The binder covered a largely helical surface on a repressor protein from an unclassified Caudoviricetes virus. Leucine and phenylalanine side chains gave this surface a hydrophobic patch, and the helices and loops around it supplied many charged and polar groups.

The target sequence, which may be one domain of the protein, was: MGFKERFTQLRKELGLTQEQLAEKLGMGYTRTAISAWEVGRNEPSNSDTVKIAEFFGVSTDYLLGKTDIRNIEDEFKTIYSKEIEGLTEEEIKEALEFYKVIKNRRKKEK

The starting binder was an antibody Fv: VH: QVQLTESGPGLVAPSQSLSITCTVSGFPYPYPAVHWVRQPPGKGLEWLVVIWSPRYADYNSALKSRLSISKDNSKSQVFLKMNSLQTDDTAMYYCARDGDEAYWGQGTTLTVSS VL: DIELTQSPATLSVTPGDSVSLSCRASQSISSYLHWYQQKSHESPRLLIKYASTLESGIPSRFSGSGSGTDFTLSINSVETEDFGMYFCQQDKGNSYTFGGGTKLEIK

Computed backbone of the complex, before any changes:
């Protein structure tokens, strides 16, 4: 599942039309540009990909199809919220990097 | 099933700041965009803000200078802060979500009085 | 900003009557207009989305029509449970706006 399928799914989950999404993303976005991305006629720029990811609260890797995990940091912190209480920010960062390695390895084995 | 629950201080003095929380339960990560809407007693509904993600929100332009919103996805919570409260900020405050299915909380009452 | 004007402010009817409630937008909002019902001491309840689509679980006596600037909520054969406030709401663009409401009350 690549960018066009994931982008379309995220828009529909919020219940937005292409026109509404263009307006909510703000200046520089048009319904026509969004339509072209969804049918695969055009690809978004790197800066558009970052803004889209920030709007939907997902990673750019997810949008580009490099992972099935929408936001691995939020997933990690949700699952292990009690275990990371009392850890320093550096310790949490190290644990998160380890978590990312494990999640990528399990994806490959499937 | 999805449920939204508001919590707040109930009574606040004029000129102070409000902090109210919307807790979203029954919705897995990532959870939907959340709105704040208020209703003064006996009056209509006024939209305040929507937060789409931790870094993306849109505000009612008339109130933007007094509002800030944030969300913590790991706690499934959305936080609204409003500064410089006045008596006419007295209202029921709702959190709500639009989308394929609409969800509204039961609301939390804020009274601004000395 | 887009303003929504609802009329009439109050509508007094007898159960069994059919009624229409009006919502007018200050500029075109295409079909991005939604209708809510609110009974005393309750949260708003979505009735109609995108001008004419009935929300799941809403009785078929409710219907919506219109596009652009003029929108109508119709209730065929009002029931006693239908009395309360009705609000229109738009979500075109970056902001949301509610109308001032129409009170549907028993005659």
């Amino acid at each position: 599942m690549g960018f066009k399928e994931r982008f379309t799914q995220l828009r529909k989950e919020l219940g937005l039309t292409q026109e509404q999404l263009a307006e909510k993303l703000g200046m520089g976005y048009t319904r026509t540009a969004i339509s072209a991305w969804e049918v695969g006629r055009n690809e978004p720029s790197n800066s558009d990909t970052v803004k889209i990811a920030e709007f939907f609260g997902v990673s750019t890797d997810y949008l580009l199809g490099k992972t099935d995990i929408r936001n691995i940091e939020d997933e990690f912190k949700t699952i292990y919220s009690k275990e990371i209480e009392g850890l320093t920010e550096e310790e949490i960062k190290e644990a998160l990097e380890f978590y990312k390695v494990i999640k990528n390895r399990r994806k490959k084995e499937k | 099933q999805v449920q939204l629950t508001e919590s707040g201080p109930g009574l606040v003095a004029p000129s102070q700041s409000l902090s109210i929380t919307c807790t979203v339960s029954g919705f897995p990560y990532p959870y939907p965009a959340v709105h704040w809407v208020r209703q003064p007693p006996g009056k209509g509904l006024e939209w305040l803000v929507v937060i789409w993600s931790p870094r993306y929100a849109d505000y009612n332009s008339a109130l933007k200078s007094r509002l800030s919103i944030s969300k913590d996805n790991s706690k499934s919570q959305v936080f609204l802060k409003m500064n410089s409260l006045q008596t006419d900020d007295t209202a029921m405050y709702y959190c709500a979500r639009d989308g394929d299915e609409a969800y509204w909380g039961q609301g939390t009452t804020l009274t601004v009085s000395s | 900003d887009i303003e929504l004007t609802q009329s009439p402010a109050t509508l007094s009817v007898t159960p069994g009557d059919s009624v229409s409630l009006s919502c007018r937008a200050s500029q075109s909002i295409s079909s991005y207009l939604h209708w809510y019902q609110q009974k005393s001491h309750e949260s708003p309840r979505l009735l109609i989305k995108y001008a004419s689509t009935l929300e799941s679980g809403i009785p078929s006596r409710f219907s919506g029509s219109g596009s652009g600037t003029d929108f109508t909520l119709s209730i065929n054969s009002v029931e006693t449970e239908d009395f309360g406030m009705y609000f229109c709401q738009q979500d075109k663009g970056n902001s949301y706006t509610f109308g001032g409401g129409t009170k549907l009350e028993i005659k």

Binder residues carry the prefix H: for the heavy chain or L: for the light chain, and target residues have no prefix. Numbering is sequential along each chain and follows no antibody scheme. Every structure and outcome here was predicted, and none came from a binding measurement.

In the starting model, H:W52 lay against L14, L16, K24 and F55, while the first heavy-chain loop and nearby framework reached R70, D74 and K77. The light chain made mostly polar contacts with E19, Q20, E23 and K24. Each trial was compared with the parent sequence, meaning the best design up to that point.

## Trial 1: H:G99I

The swap H:G99I in CDR-H3 ranked far worse than the parent sequence. The glycine had only grazed L14 and G15, and the isoleucine variant could not be placed on the target with confidence. A branched side chain may have lacked room there, or the loop may have needed the flexibility of glycine.

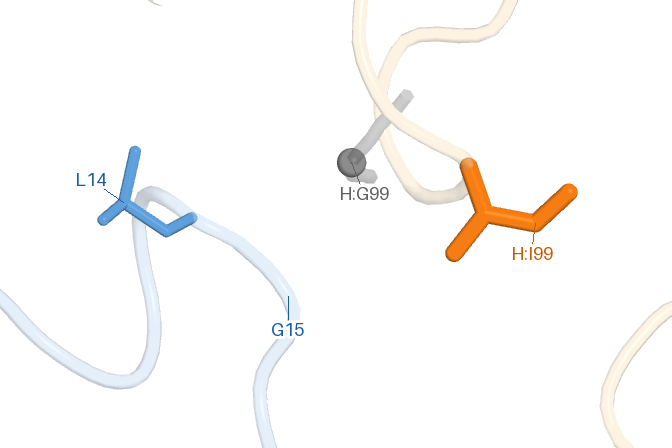
H:G99I is laid onto the parent's pose near L14 and G15, with the old residue in gray, the new one in orange and target residues in blue. Each close-up shows one of several predicted models, with close polar atoms joined by dashes; the text goes by what most predictions agree on, which may be fewer bonds.

## Trial 2: L:G93P

With L:G93P in CDR-L3, the design scored below the parent sequence. The glycine backbone had formed a hydrogen bond with K24, whereas the variant had no reliable pose. Proline restricts the backbone and may have disfavored the loop shape that allowed this bond.

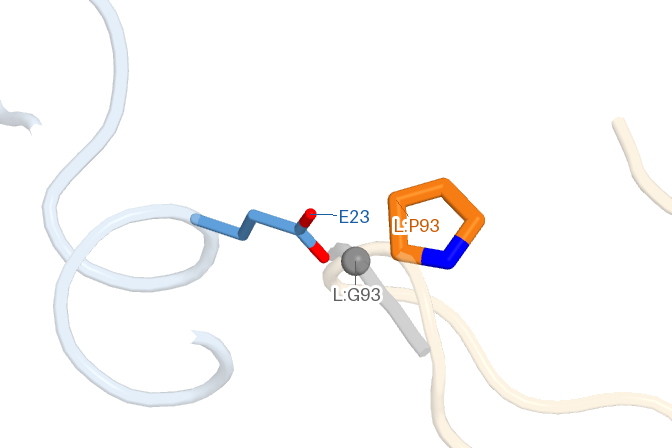
L:G93P is superimposed on the parent's pose beside E23.

## Trial 3: H:R97Y

H:R97Y, at the base of CDR-H3, ranked better and was carried forward. Arginine had made only marginal contact with E13, but tyrosine formed a hydrogen bond to its backbone. The rigid ring probably held the hydroxyl where it could reach the target's main chain.

The surrounding interface also shifted. H:Y31 settled against R70 and hydrogen-bonded to D74, and H:A33 met L14. In exchange, H:Y29 and H:N73 stopped packing against D74, and H:S53 lost its bond to the E54 backbone. The gain may have reflected this rearrangement as well as the new bond.

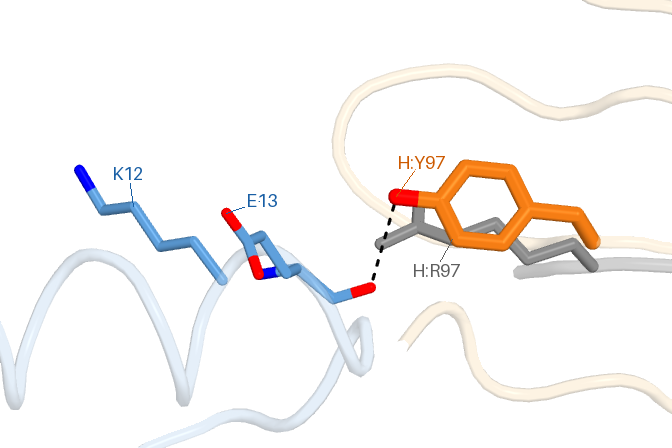
H:R97Y is shown near K12 and E13, with the previous binder laid onto the new pose.

## Trial 4: H:Y29S

The CDR-H1 swap H:Y29S scored far below the parent sequence. By this stage the tyrosine only brushed Q9, E13 and R70, yet with serine the model found no dependable arrangement of the complex. Such light contacts did not explain the loss, although the ring may have helped to shape the loop.

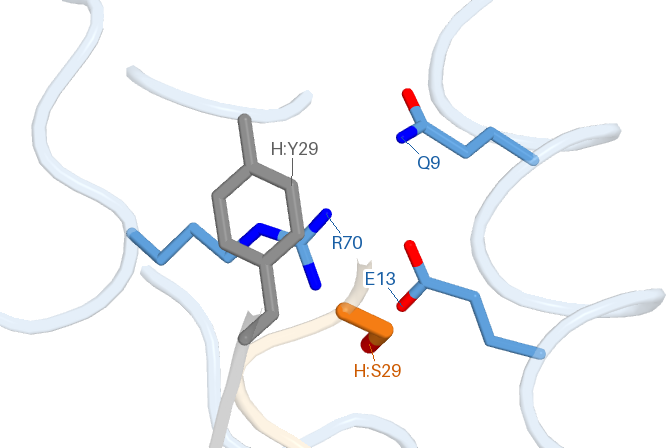
H:Y29S is overlaid on the parent's pose with Q9, E13 and R70.

## Trial 5: H:Y29R and H:R55W

Combining H:Y29R in CDR-H1 with H:R55W in CDR-H2 gave a design that ranked far worse. H:Y29 had lightly touched Q9, E13 and R70, and H:R55 had just reached E54. The variant's pose was too uncertain to assign new contacts. The result was consistent with a need for tyrosine at H:29, but the bulky tryptophan could also have contributed.

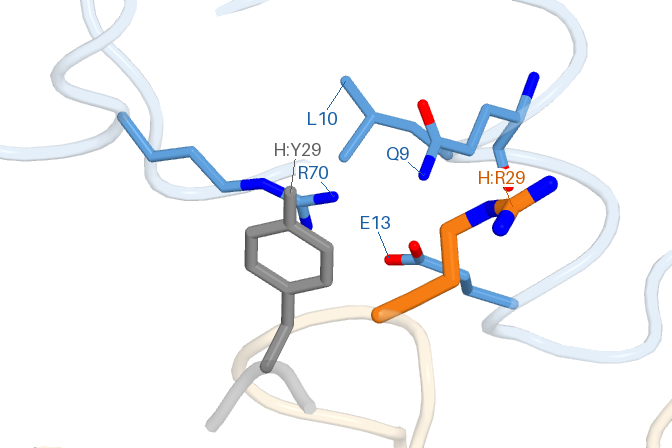
H:Y29R is laid onto the parent's pose among Q9, L10, E13 and R70.

## Trial 6: H:Y31L and L:Y32E

H:Y31L in CDR-H1 and L:Y32E in CDR-L1 together scored far below the parent sequence. H:Y31 had rested on R70 and bonded to D74. L:Y32 had hydrogen-bonded to T17 and E19 while lying against both and against Q20. No trustworthy pose emerged for the variant. Leucine has no hydroxyl to offer D74, and glutamate would bring a negative charge near E19, so either swap could have done harm.

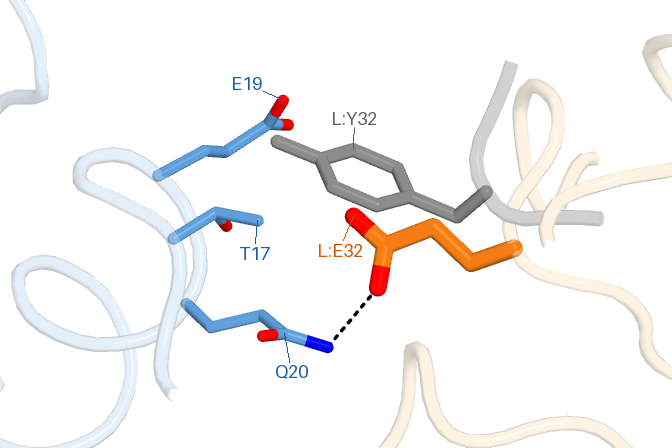
L:Y32E is shown with T17, E19 and Q20.

## Trial 7: L:K92R and L:S95N

The CDR-L3 pair L:K92R and L:S95N scored above the parent sequence, and both swaps were kept. Arginine preserved the salt bridges that lysine had made with E19 and E23. Neither serine nor asparagine at L:95 contacted the target consistently, and elsewhere H:Y31 gained contact with V58. The broad guanidinium group of arginine may have spanned the glutamates more comfortably, but its effect could not be separated from that of L:S95N.

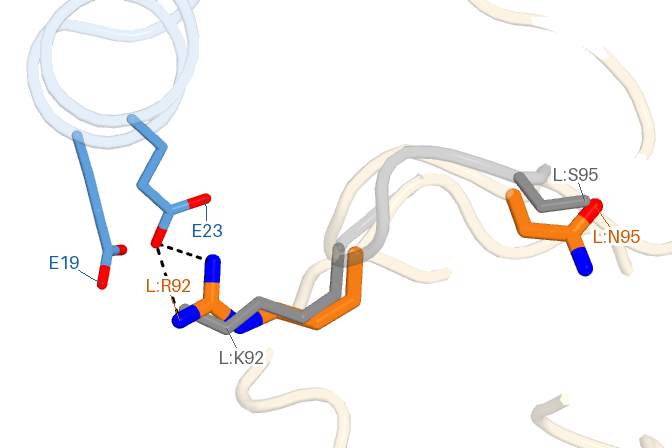
L:K92R and L:S95N are shown with E19 and E23.

## Trial 8: L:Y32R

L:Y32R ranked far worse than the new parent sequence. Arginine stayed against Q20 and formed a salt bridge with E23, but gave up the tyrosine's hydrogen bonds and packing at T17 and E19. Also lost were the contacts of H:P30 with R70 and H:Y31 with V58, and the bond from the L:D91 backbone to Q20. An added charge pair apparently could not make up for these losses.

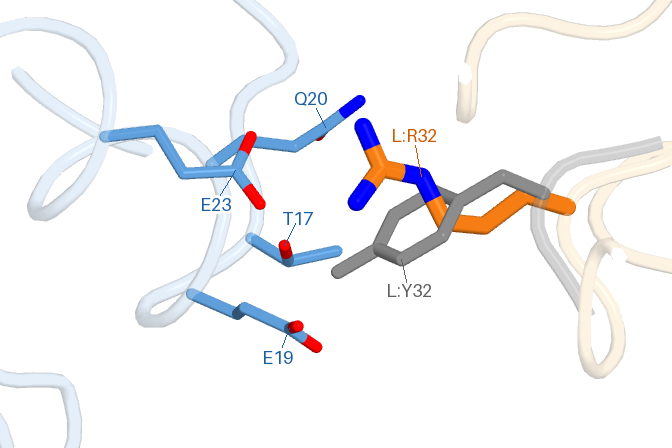
L:Y32R appears alongside T17, E19, Q20 and E23.

## Trial 9: L:Y32H

Histidine at the same position, L:Y32H, scored below the parent sequence. The smaller ring kept the contact with Q20 but no longer engaged T17 or E19, probably because it lacked the reach of tyrosine. In addition, H:D72 came close to D74, bringing like charges together.

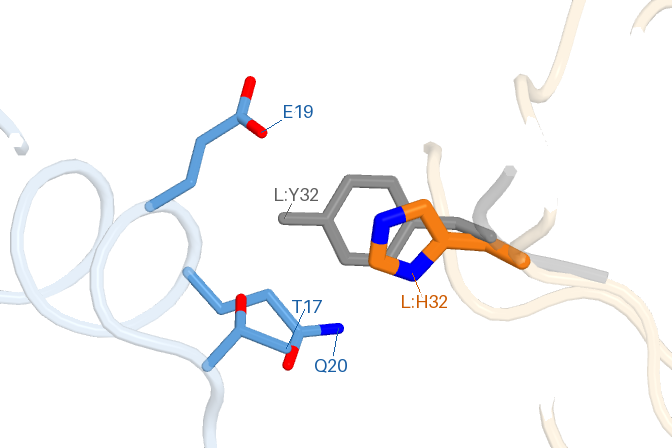
L:Y32H is drawn beside T17, E19 and Q20.

## Trial 10: L:Y32Q

The design carrying L:Y32Q ranked far worse. Glutamine made none of the tyrosine's bonds to T17 and E19 and scarcely reached Q20. This suggested that a flexible polar side chain could not stand in for a hydroxyl held on a flat ring.

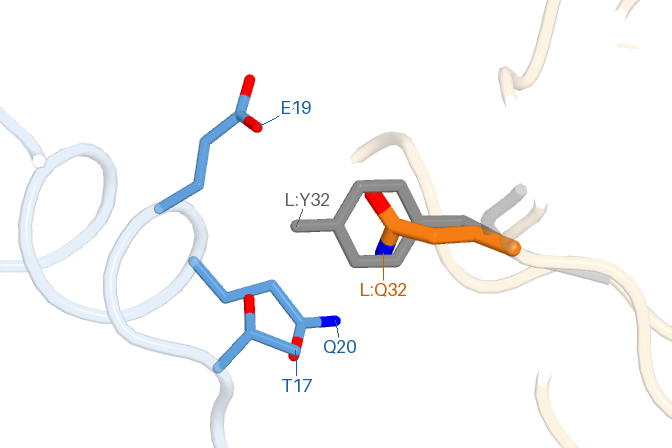
L:Y32Q is shown next to T17, E19 and Q20.

## Trial 11: H:R55T and H:D58Q

The CDR-H2 swaps H:R55T and H:D58Q scored far below the parent sequence. The salt bridge from H:R55 to E54 gave way to a threonine hydrogen bond with the E54 backbone, and the bridge from H:D58 to K24 became a glutamine hydrogen bond. H:Y56 gained packing against K24 but lost it against E54, while H:P30 left R70 and H:Y31 left V58. Neutral groups seemed poor substitutes for complementary charges here, though the share of each swap remained unknown.

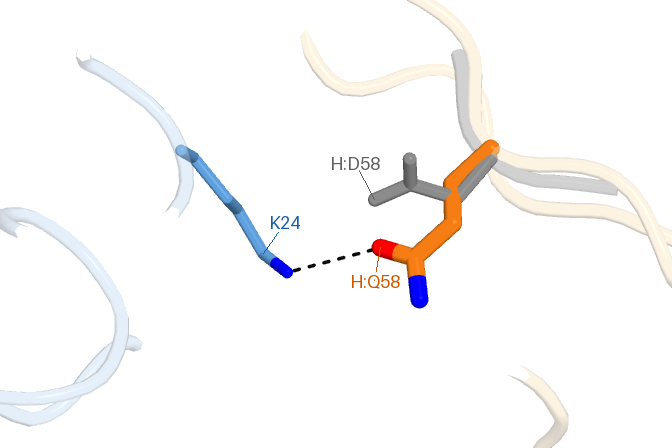
H:D58Q is shown with K24.

## Trial 12: L:Y32M

With L:Y32M, the design ranked far worse than the parent sequence. Methionine lay against T17 alone, without the tyrosine's hydrogen bonds or its contact with E19 and Q20. H:Y31 also parted from V58, and H:Y56 from E54. A flexible, nonpolar chain was probably a poor match for this polar patch.

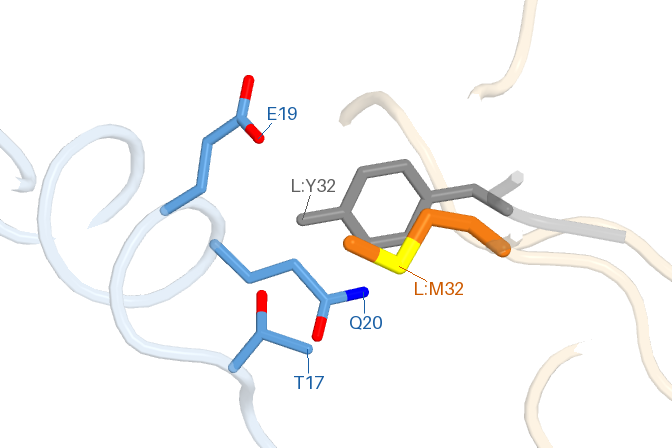
L:Y32M appears with T17, E19 and Q20.

## Trial 13: H:D98S

H:D98S in CDR-H3 ranked better and became part of the parent sequence. Aspartate and serine both only skimmed L14 and G15, so the contacts did not account for the gain. Removing a negative charge near an acidic stretch of the target may have helped, as may a subtle change in the loop.

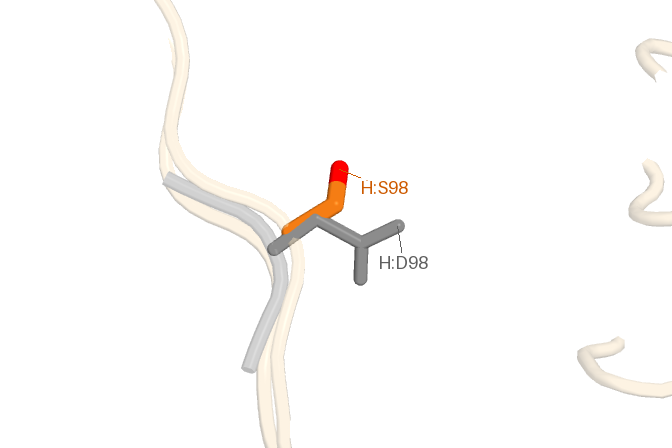
H:D98S is shown alone, with no target residue close enough to be drawn.

## Trial 14: L:Y32L

The swap L:Y32L scored far below the parent sequence. Leucine retained contact with Q20, but the packing and hydrogen bonds at T17 and E19 disappeared. As with methionine, hydrophobic bulk appeared insufficient. Histidine had cost the least of the replacements at this position, which suggested that a flat ring with a polar group supplied part of what was needed.

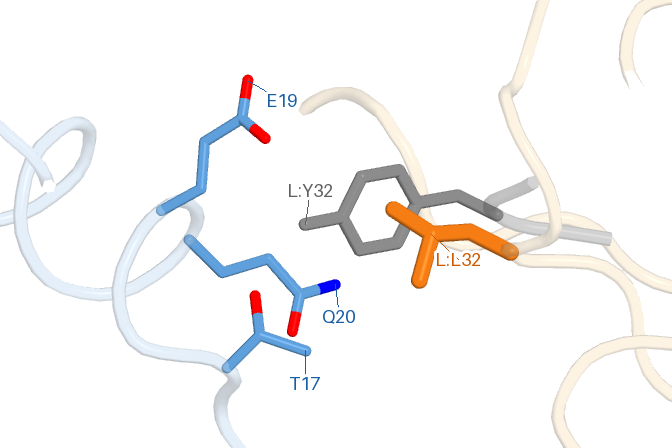
L:Y32L is drawn with T17, E19 and Q20.

## Trial 15: H:Y31Q and H:Y56M

Pairing H:Y31Q in CDR-H1 with H:Y56M in CDR-H2 produced a design that ranked far worse. Where H:Y31 had leaned on R70 and bonded to D74, glutamine made only glancing contact with these residues and with E13, L14 and F56. Methionine at H:56 kept the tyrosine's contact with F55 but not with E54. Both swaps removed a broad aromatic surface, a plausible cause of the decline, but neither was tested alone.

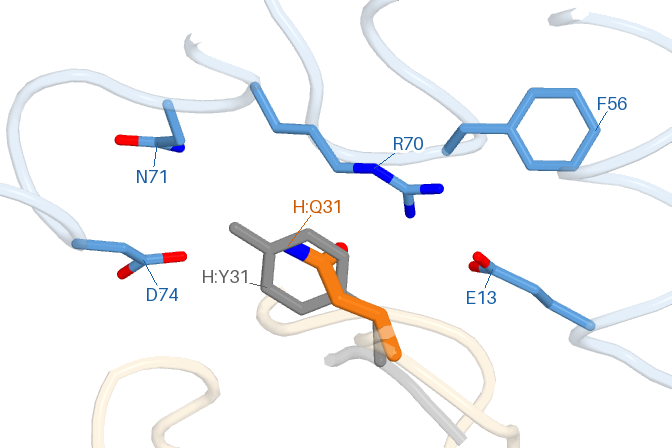
H:Y31Q is shown among E13, F56, R70, N71 and D74.

## Trial 16: H:P30T

H:P30T in CDR-H1 ranked about level with the parent sequence and was not adopted. Proline had rested against R70, whereas threonine rested against E13, and H:D72 drew near the like-charged D74. One contact may have roughly offset the loss of the other.

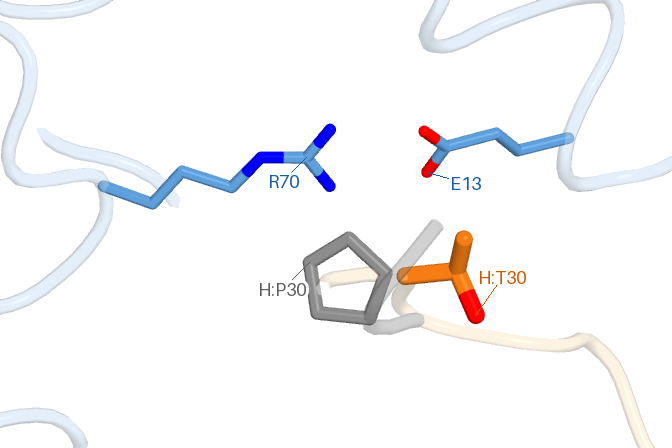
H:P30T is shown with E13 and R70.

## The final design

The best design came from trial 13 and carried H:R97Y, H:D98S, L:K92R and L:S95N. It ranked far better than the starting binder, and its interface was predicted with confidence.

Its sequence was: VH: QVQLTESGPGLVAPSQSLSITCTVSGFPYPYPAVHWVRQPPGKGLEWLVVIWSPRYADYNSALKSRLSISKDNSKSQVFLKMNSLQTDDTAMYYCAYSGDEAYWGQGTTLTVSS VL: DIELTQSPATLSVTPGDSVSLSCRASQSISSYLHWYQQKSHESPRLLIKYASTLESGIPSRFSGSGSGTDFTLSINSVETEDFGMYFCQQDRGNNYTFGGGTKLEIK

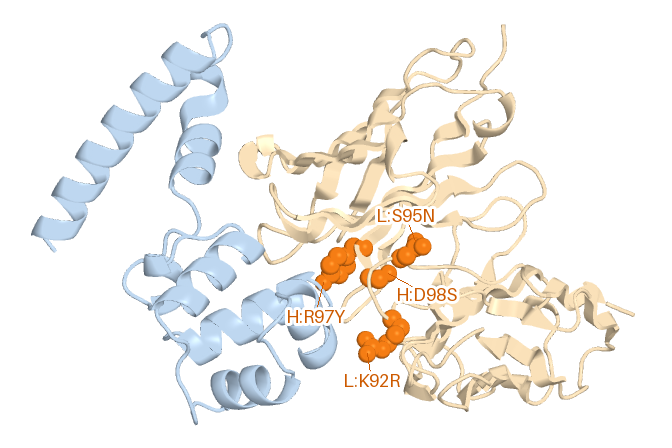
The whole final complex is shown with the target in pale blue, the binder in pale orange and the side chains that differ from the start as orange spheres.

## What the predictions favored

The predictions favored a hydrophobic center flanked by tyrosines that formed hydrogen bonds. In the final model, H:W52 covered L14, L16, K24 and F55, supported by H:A33 on L14 and H:Y56 on E54 and F55, although H:W52 and H:A33 were never varied. The clearest preference was for tyrosine at L:32, facing T17, E19 and Q20. Tyrosine also outranked arginine at H:97, where it reached the E13 backbone, and serine at H:29. The case for H:Y31 at R70 and D74 rested on paired swaps.

Around this center, the preferred designs matched the target's charges, with L:R92 at E19 and E23, H:R55 at E54 and H:D58 at K24, again on evidence from paired swaps. Near L14 and G15, small neutral residues fared best: serine at H:98 and glycine at H:99. H:30 accepted either proline or threonine. The predictions argued against branched bulk at H:99, proline at L:93, neutralizing H:R55 and H:D58 together, and replacing the interface tyrosines, even when the replacement offered a new salt bridge.